Editing a nanobody against a YCII-related domain-containing protein

The target was a YCII-related domain-containing protein from Hyphomicrobiales.

Target sequence: MITYFVVQSFTLGSRGAFIADDPVPATGAEHARRLAEKLAANKAGVIAFSRSGDQATGEFEDATVLFISGDLPTEVEEAIAA

Starting nanobody, numbered sequentially along the chain: QVQLQQSGGGLVQAGGSLRLSCAASGRTSGVYNVGWFRQAPGKEREFVGGIRLRSGSTTYADSVRGRFTISRDDAKATVYLQMNSLKPEDTAVYYCATRYLDFTPYGIVFTPIWGQGTQVTVSS

Co-folded model of the target and the binder:
């Protein structure tokens, strides 16, 4: 069983489309939240998430949202609108 | 890991109706939007309409607005395209598609998944 923490930010391109920035791995939930908060000041949107699963089987739980700020691609907004 | 299975096409007279189905199977939790596209022989593939599965919000191309309706059955993980008042120019292979969303250690990844396509032929 492993858990990974990721911060994904998005920038608006010249045509108004979202551009996914390089993702940033984090060491834990609080680190992910703090990093996402810092990025939010300069990004169109930011999401921090974690996911837990079994590497051997490839079975993973649904992502847990740790932090959201700004505007995200439609698919991401739909995914987290539970 | 996720598949889209289409059904419901065929031959119909102008003015008639058909309903296309797009059933998702496998890991359907990553399917949040479904779009319908069509491609007539010698033409580029064109957007027909789409649905956001959480909100139910739909959009349509101008050429089909008022004639086509997208709906869903969440229990069956199926999206429908109801096509009414069909015209010969609606003749095409119809595809459903999604941008499957995955939350990976390497970020959020979007994977396009297409159904196999179904022929719709509208005779005059």
């Amino acid at each position: 069983m492993i858990t990974y923490f990721v911060v994904q930010s998005f920038t608006l391109g010249s045509r108004g489309a979202f551009i996914a920035d390089d993702p940033v791995p984090a060491t834990g939930a609080e680190h992910a939240r703090r990093l996402a908060e810092k990025l939010a000041a300069n990004k169109a949107g930011v999401i921090a998430f974690s996911r837990s699963g079994d590497q051997a089987t490839g079975e993973f739980e649904d992502a847990t949202v740790l932090f959201i700020s700004g505007d995200l691609p439609t698919e991401v907004e739909e995914a987290i609108a539970a | 890991q996720v598949q889209l299975q289409q059904s419901g096409g065929g031959l119909v007279q102008a003015g008639g109706s058909l309903r296309l189905s797009c059933a998702a199977s496998g890991r359907t939790s990553g399917v949040y939007n479904v779009g319908w596209f069509r491609q007539a022989p010698g033409k580029e593939r064109e957007f027909v309409g789409g649905i956001r599965l959480r909100s139910g919000s739909t959009t349509y191309a101008d050429s089909v607005r008022g004639r086509f309706t997208i709906s869903r059955d969440d229990a069956k993980a199926t999206v429908y395209l109801q096509m009414n008042s069909l015209k010969p120019e609606d003749t095409a292979v119809y595809y459903c598609a999604t941008r499957y969303l995955d939350f990976t250690p390497y970020g959020i990844v979007f994977t396009p998944i297409w159904g196999q396509g179904t022929q719709v032929t509208v005779s005059s």

All structures and outcomes described here were computed, and none was measured by experiment.

The first variant carried L101->I and F103->Y in the binder's CDR3. L101 had rested against target V76, while F103 had packed against target F49, A63 and A79 and made backbone hydrogen bonds to Y4 and R51. Following these edits, predicted binding was reduced, and the starting design remained the parent sequence. I101 shifted to target E75, and Y103 kept its hydrogen bonds but lost A79. Poorer nonpolar packing may have outweighed a new hydrogen bond from binder R54 to the backbone of target A79.

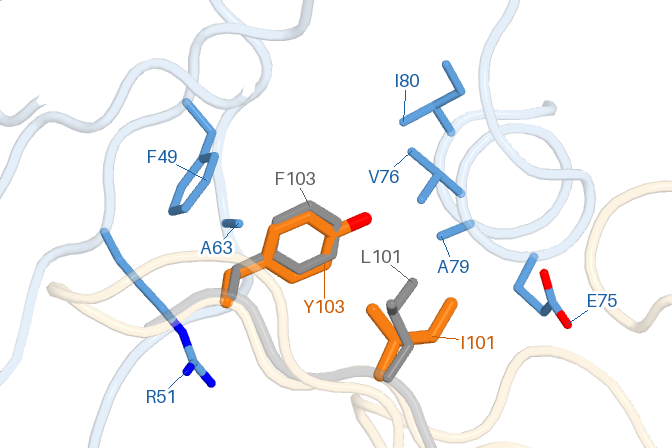
L101->I and F103->Y near target F49, E75, V76 and A79, with old side chains in gray, new ones in orange and target residues in blue. Dashes in these pictures mark polar contacts in a single prediction; the discussion ignores those that don't recur across predictions.

The next variant combined T104->S, Y106->R and F110->L in CDR3. T104 had grazed target Y4, V6 and F49, Y106 had grazed P23, and F110 had lain against P73, E75 and V76. Given these edits, predicted binding rose, and all three entered the parent sequence. S104 and R106 remained marginal, and L110 kept P73 and E75 but left V76, as did binder I108. Elsewhere, binder N33, R54 and S55 gained contacts with target E75, A79 and E78, respectively. The edits may together have let the other loops settle against this helix.

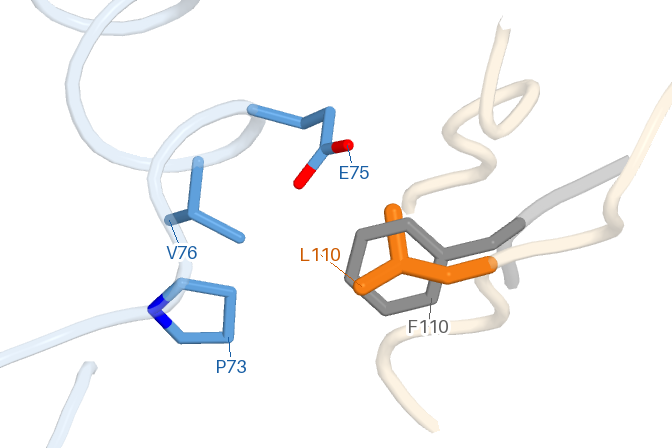
F110->L beside target P73, E75 and V76.

R99->G was then combined with L101->I and F103->Y. In CDR3, R99 had formed a salt bridge with target E75, L101 had touched E75 and V76, and F103 had sat against F49, A63 and A79. With these edits, the modeled complex seemed far more loosely bound, and they were discarded. No reliable binding arrangement emerged. Glycine cannot pair with a carboxylate, which probably compounded the cost of two edits that had already fared poorly together.

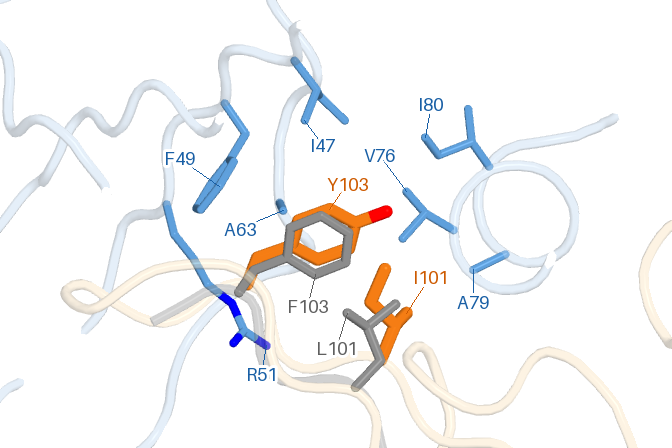
L101->I and F103->Y near target F49, A63, V76 and A79.

Another variant paired R54->K in CDR2 with R99->H. Binder R54 had packed against target E78 and hydrogen-bonded to E78, A79 and A81, while R99 had paired with E75. When these edits were modeled, the complex was strongly destabilized, so the parent sequence stood. K54 only brushed target A81 and A82, H99 lost the salt bridge, and binder N33 and S55 lost their contacts too. Lysine offers fewer hydrogen-bonding directions than arginine, and histidine is shorter and mostly uncharged, so both may have held the helix less well.

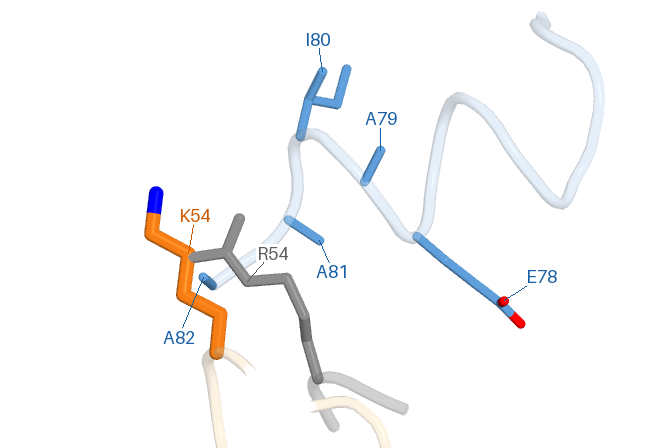
R54->K beside target E78, A79, A81 and A82.

The binder next received R27->K in CDR1, with F103->Y and I108->F in CDR3. R27 had made no lasting contact, and F103 had packed against target F49, A63 and A79. I108 had nestled among target Q8, F10, I47 and F49, with a backbone hydrogen bond to Q8. Relative to the parent sequence, this set was likely to be very detrimental to binding, and it was dropped. The model could not place the binder with confidence. A phenyl ring at 108 may have crowded the target's strands, although its effect was not isolated.

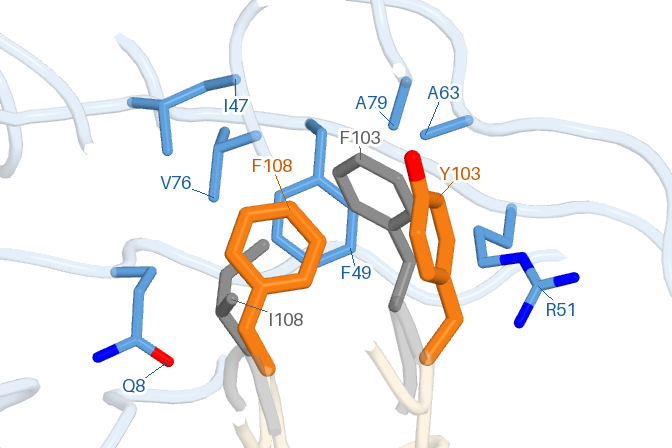
F103->Y and I108->F near target Q8, I47, F49 and A63.

F103->M was then tried with P105->Y. Binder F103 had its nonpolar contacts and backbone hydrogen bonds to target Y4 and R51, whereas P105 had only packed against Y4. Following these edits, predicted binding was enhanced, and both joined the parent sequence. M103 retained F49 and the bond to R51, while Y105 both packed against Y4 and made a backbone hydrogen bond to it. Binder I108 regained target V76, though binder D102 lost its salt bridge to R51. Replacing proline frees a backbone NH, which, together with the flexible methionine, may have improved the fit along the target's strands.

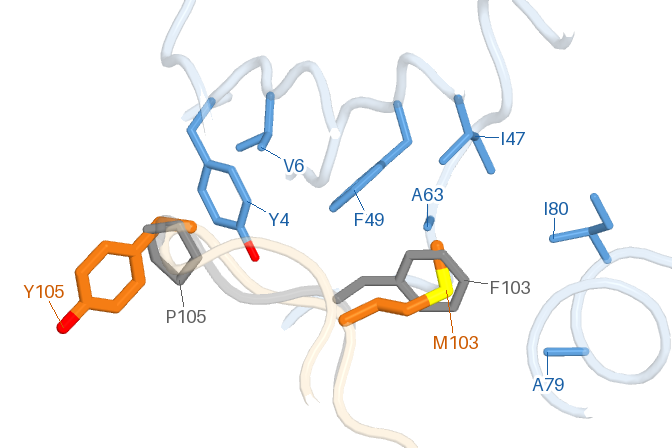
F103->M and P105->Y near target Y4, F49, A63 and A79.

The following variant contained R99->L, M103->F and I108->F. These binder residues had contacted, in turn, target E75, the F49 and R51 pair, and the patch of Q8, F10, F49 and V76. Given the edits, predicted binding dropped sharply, and none was kept. The binder's position became uncertain. Phenylalanine had been accommodated at 103 before, so the lost charge at 99 or the added bulk at 108 seemed likelier causes.

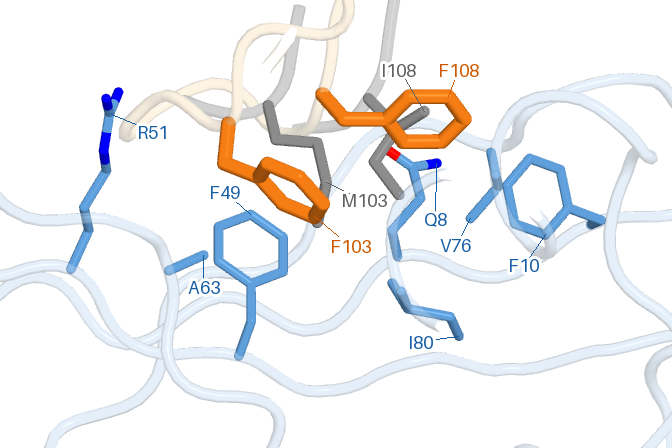
M103->F and I108->F near target Q8, F10, F49 and V76.

S104->L and Y105->F altered neighbors in CDR3. S104 had lightly touched target Y4, V6 and F49, and Y105 had packed and hydrogen-bonded against Y4. With these edits, the modeled complex seemed much more loosely bound, and the parent sequence was retained. No dependable structure resulted. Phenylalanine could in principle keep a backbone hydrogen bond, so leucine's bulk may have disturbed the loop, though a role for the tyrosine hydroxyl was not excluded.

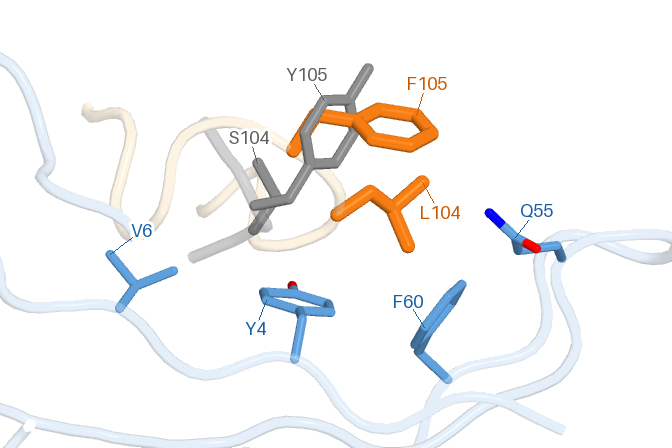
S104->L and Y105->F near target Y4, V6 and F60.

N33->K in CDR1 was next combined with S104->Y and I108->W. N33 had leaned on target E75, S104 had skimmed Y4, V6 and F49, and I108 had occupied the patch around F10. When these edits were modeled, the complex was greatly destabilized, and they were set aside. The binder found no well-defined position. Lysine might have complemented E75, but two large rings in CDR3 plausibly demanded more room than the target offered.

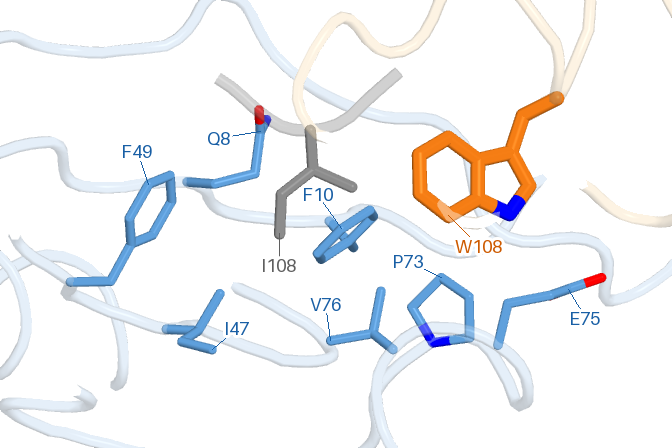
I108->W, laid onto the parent sequence's pose, near target Q8, F10, I47 and F49.

A further CDR3 variant carried R106->Y, G107->L and L110->F. R106 had brushed target P23, G107 had lain near V6, Q8, P23 and F49, and L110 had packed against P73 and E75. This combination was likely to be highly detrimental relative to the parent sequence, and it was not adopted. The complex could not be modeled reliably. Since two edits restored starting residues, suspicion fell on position 107, where glycine may permit a tight turn or a close approach to the target.

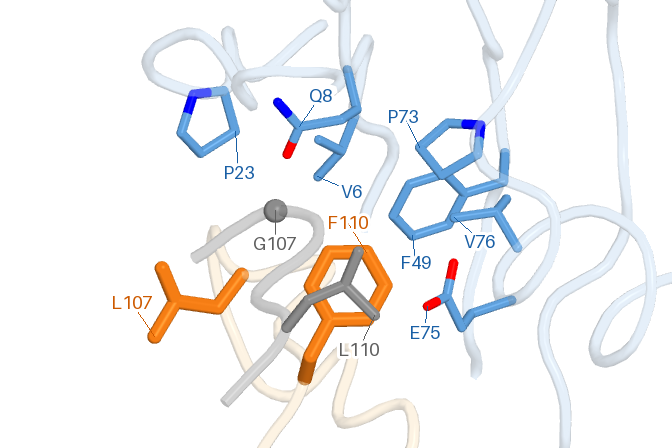
G107->L and L110->F near target V6, Q8, F49 and P73.

R54->W was then paired with S104->F. Binder R54 had engaged target E78 and the backbone of A81, while S104 had made only glancing contacts around V6. Following these edits, predicted binding was greatly reduced, leaving the parent sequence unchanged. No convincing arrangement was found. Tryptophan lacks the positive charge suited to the end of an acidic helix, and phenylalanine may have been too large for position 104.

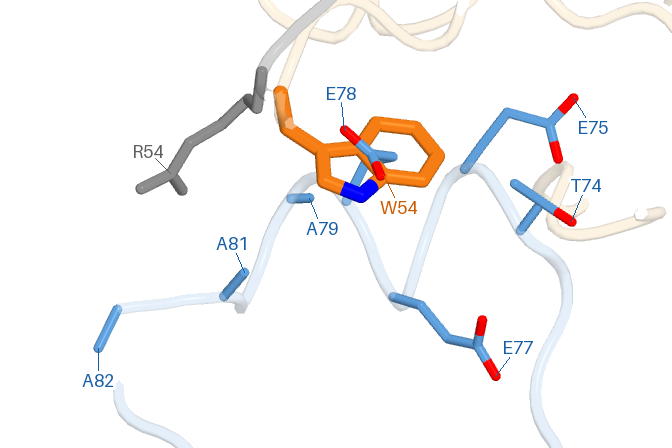
R54->W, laid onto the parent sequence's pose, near target E78, A79, A81 and A82.

The next edits were R99->D and R106->G. Binder R99 had been salt-bridged to target E75, and R106 had only skirted P23. Given this pair, predicted binding fell steeply, and it was rejected. The model settled on no trustworthy placement. Aspartate probably turned attraction to E75 into repulsion, while glycine may also have loosened the loop.

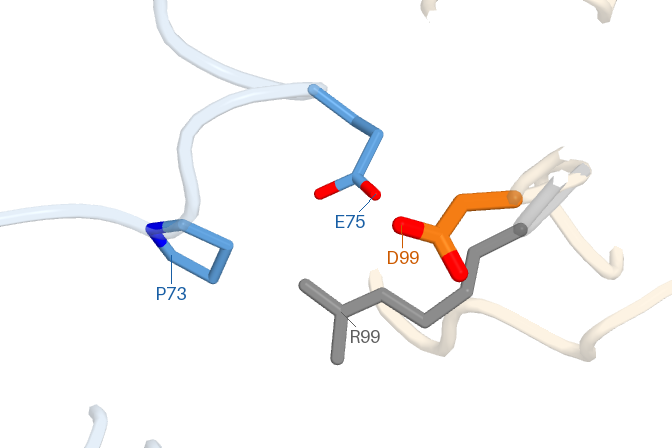
R99->D, laid onto the parent sequence's pose, near target P73 and E75.

R52->Y in CDR2 accompanied S104->L in another variant. R52 had packed against target T74 and E78 and formed a salt bridge with E78, while S104 had sat near Y4, V6 and F49. With these edits, the modeled complex seemed far more loosely bound, and neither was retained. Y52 kept only T74, and L104 reached toward target R51 without packing firmly. The lost charge pair was a plausible cause, with leucine offering little in return.

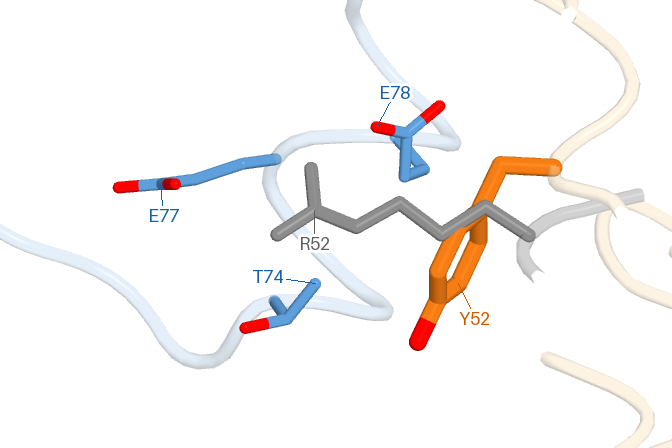
R52->Y beside target T74, E77 and E78.

The binder then received R54->K, R99->Q and I108->P. The arginines had held target E78, A81 and E75, and I108 had joined nonpolar packing to a backbone hydrogen bond with target Q8. When these edits were modeled, the complex was severely destabilized, and the parent sequence was kept. The binding geometry was left unresolved. Glutamine cannot form a salt bridge and proline has no backbone NH, so several anchors may have weakened at once.

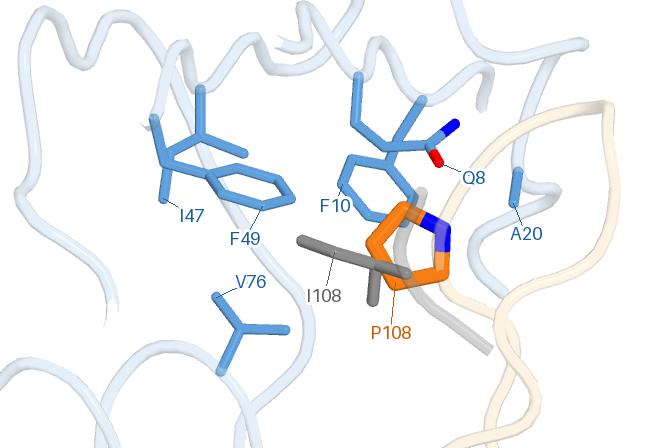
I108->P, laid onto the parent sequence's pose, near target Q8, F10, F49 and V76.

S104->T, Y105->P and R106->G changed a continuous stretch of CDR3. Y105 had packed and hydrogen-bonded against target Y4, while its neighbors had made faint contacts around V6 and P23. Relative to the parent sequence, the edits were likely to be strongly detrimental, and they were not carried forward. P105 still touched Y4, but the backbone hydrogen bond passed to binder M103, which also gained target A63. This return toward the earlier geometry suggested that the loop fitted better without proline, although the neighboring edits may have contributed.

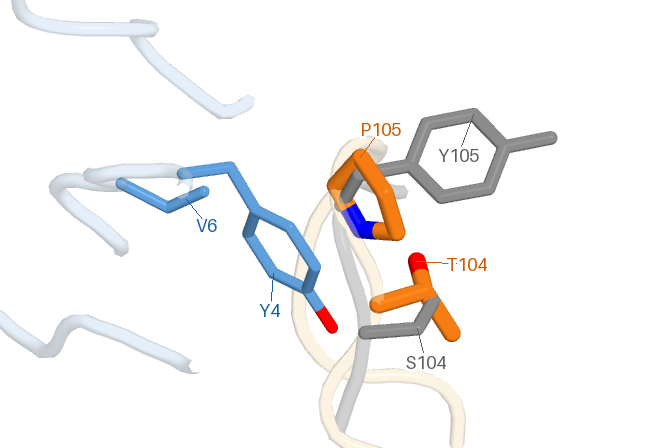
S104->T and Y105->P near target Y4 and V6.

Another variant combined V31->I and V34->M in CDR1 with Y100->E in CDR3. None of these binder residues had touched the target consistently. Following the edits, predicted binding was enhanced, and all three were adopted. The new residues also stayed off the target, but binder Y32 gained packing against target E75 and N33 gained a hydrogen bond to it. Binder R52 and R54 gave up some contact with target E78. An indirect reshaping of the loops was possible, though the contacts did not clearly explain the gain.

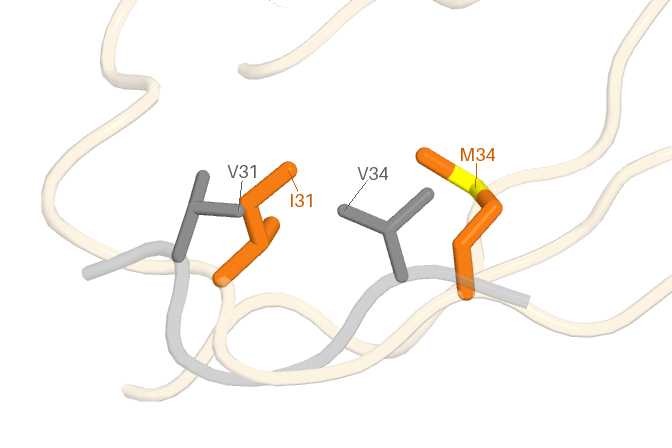
V31->I and V34->M, with no target residue close enough to be drawn.

This last variant was the best overall, with a confidently modeled interface and far better predicted binding than the starting design. It carried V31->I, V34->M, Y100->E, F103->M, T104->S, P105->Y, Y106->R and F110->L.

Final sequence: QVQLQQSGGGLVQAGGSLRLSCAASGRTSGIYNMGWFRQAPGKEREFVGGIRLRSGSTTYADSVRGRFTISRDDAKATVYLQMNSLKPEDTAVYYCATRELDMSYRGIVLTPIWGQGTQVTVSS

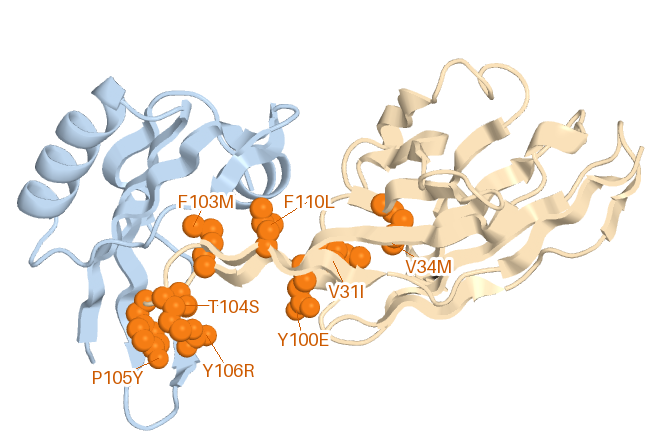
The final complex, with the target in pale blue, the binder in pale orange and side chains that differ from the start as orange spheres.

The predictions favored a binder that held both the target's acidic helix and its strands. On the helix, they favored arginines at binder positions 99 and 52 to pair with target E75 and E78, and another at 54 to reach the helix backbone. Binder Y32 and N33 added aromatic packing and a hydrogen bond around target E75, while leucines at 101 and 110 covered V76 and P73. On the strands, the preferred side chains were methionine at 103 against target F49, tyrosine at 105 against Y4, and isoleucine at 108 among Q8, F10 and F49, supported by backbone hydrogen bonds to R51, Y4 and Q8.

Because edits always came in groups, the preferences at single positions remained inferences. With that limit, the predictions argued against replacing the arginines at 52, 54 or 99, placing bulky residues at 104 or 107, or introducing tyrosine at 103, proline at 105, or an aromatic residue or proline at 108.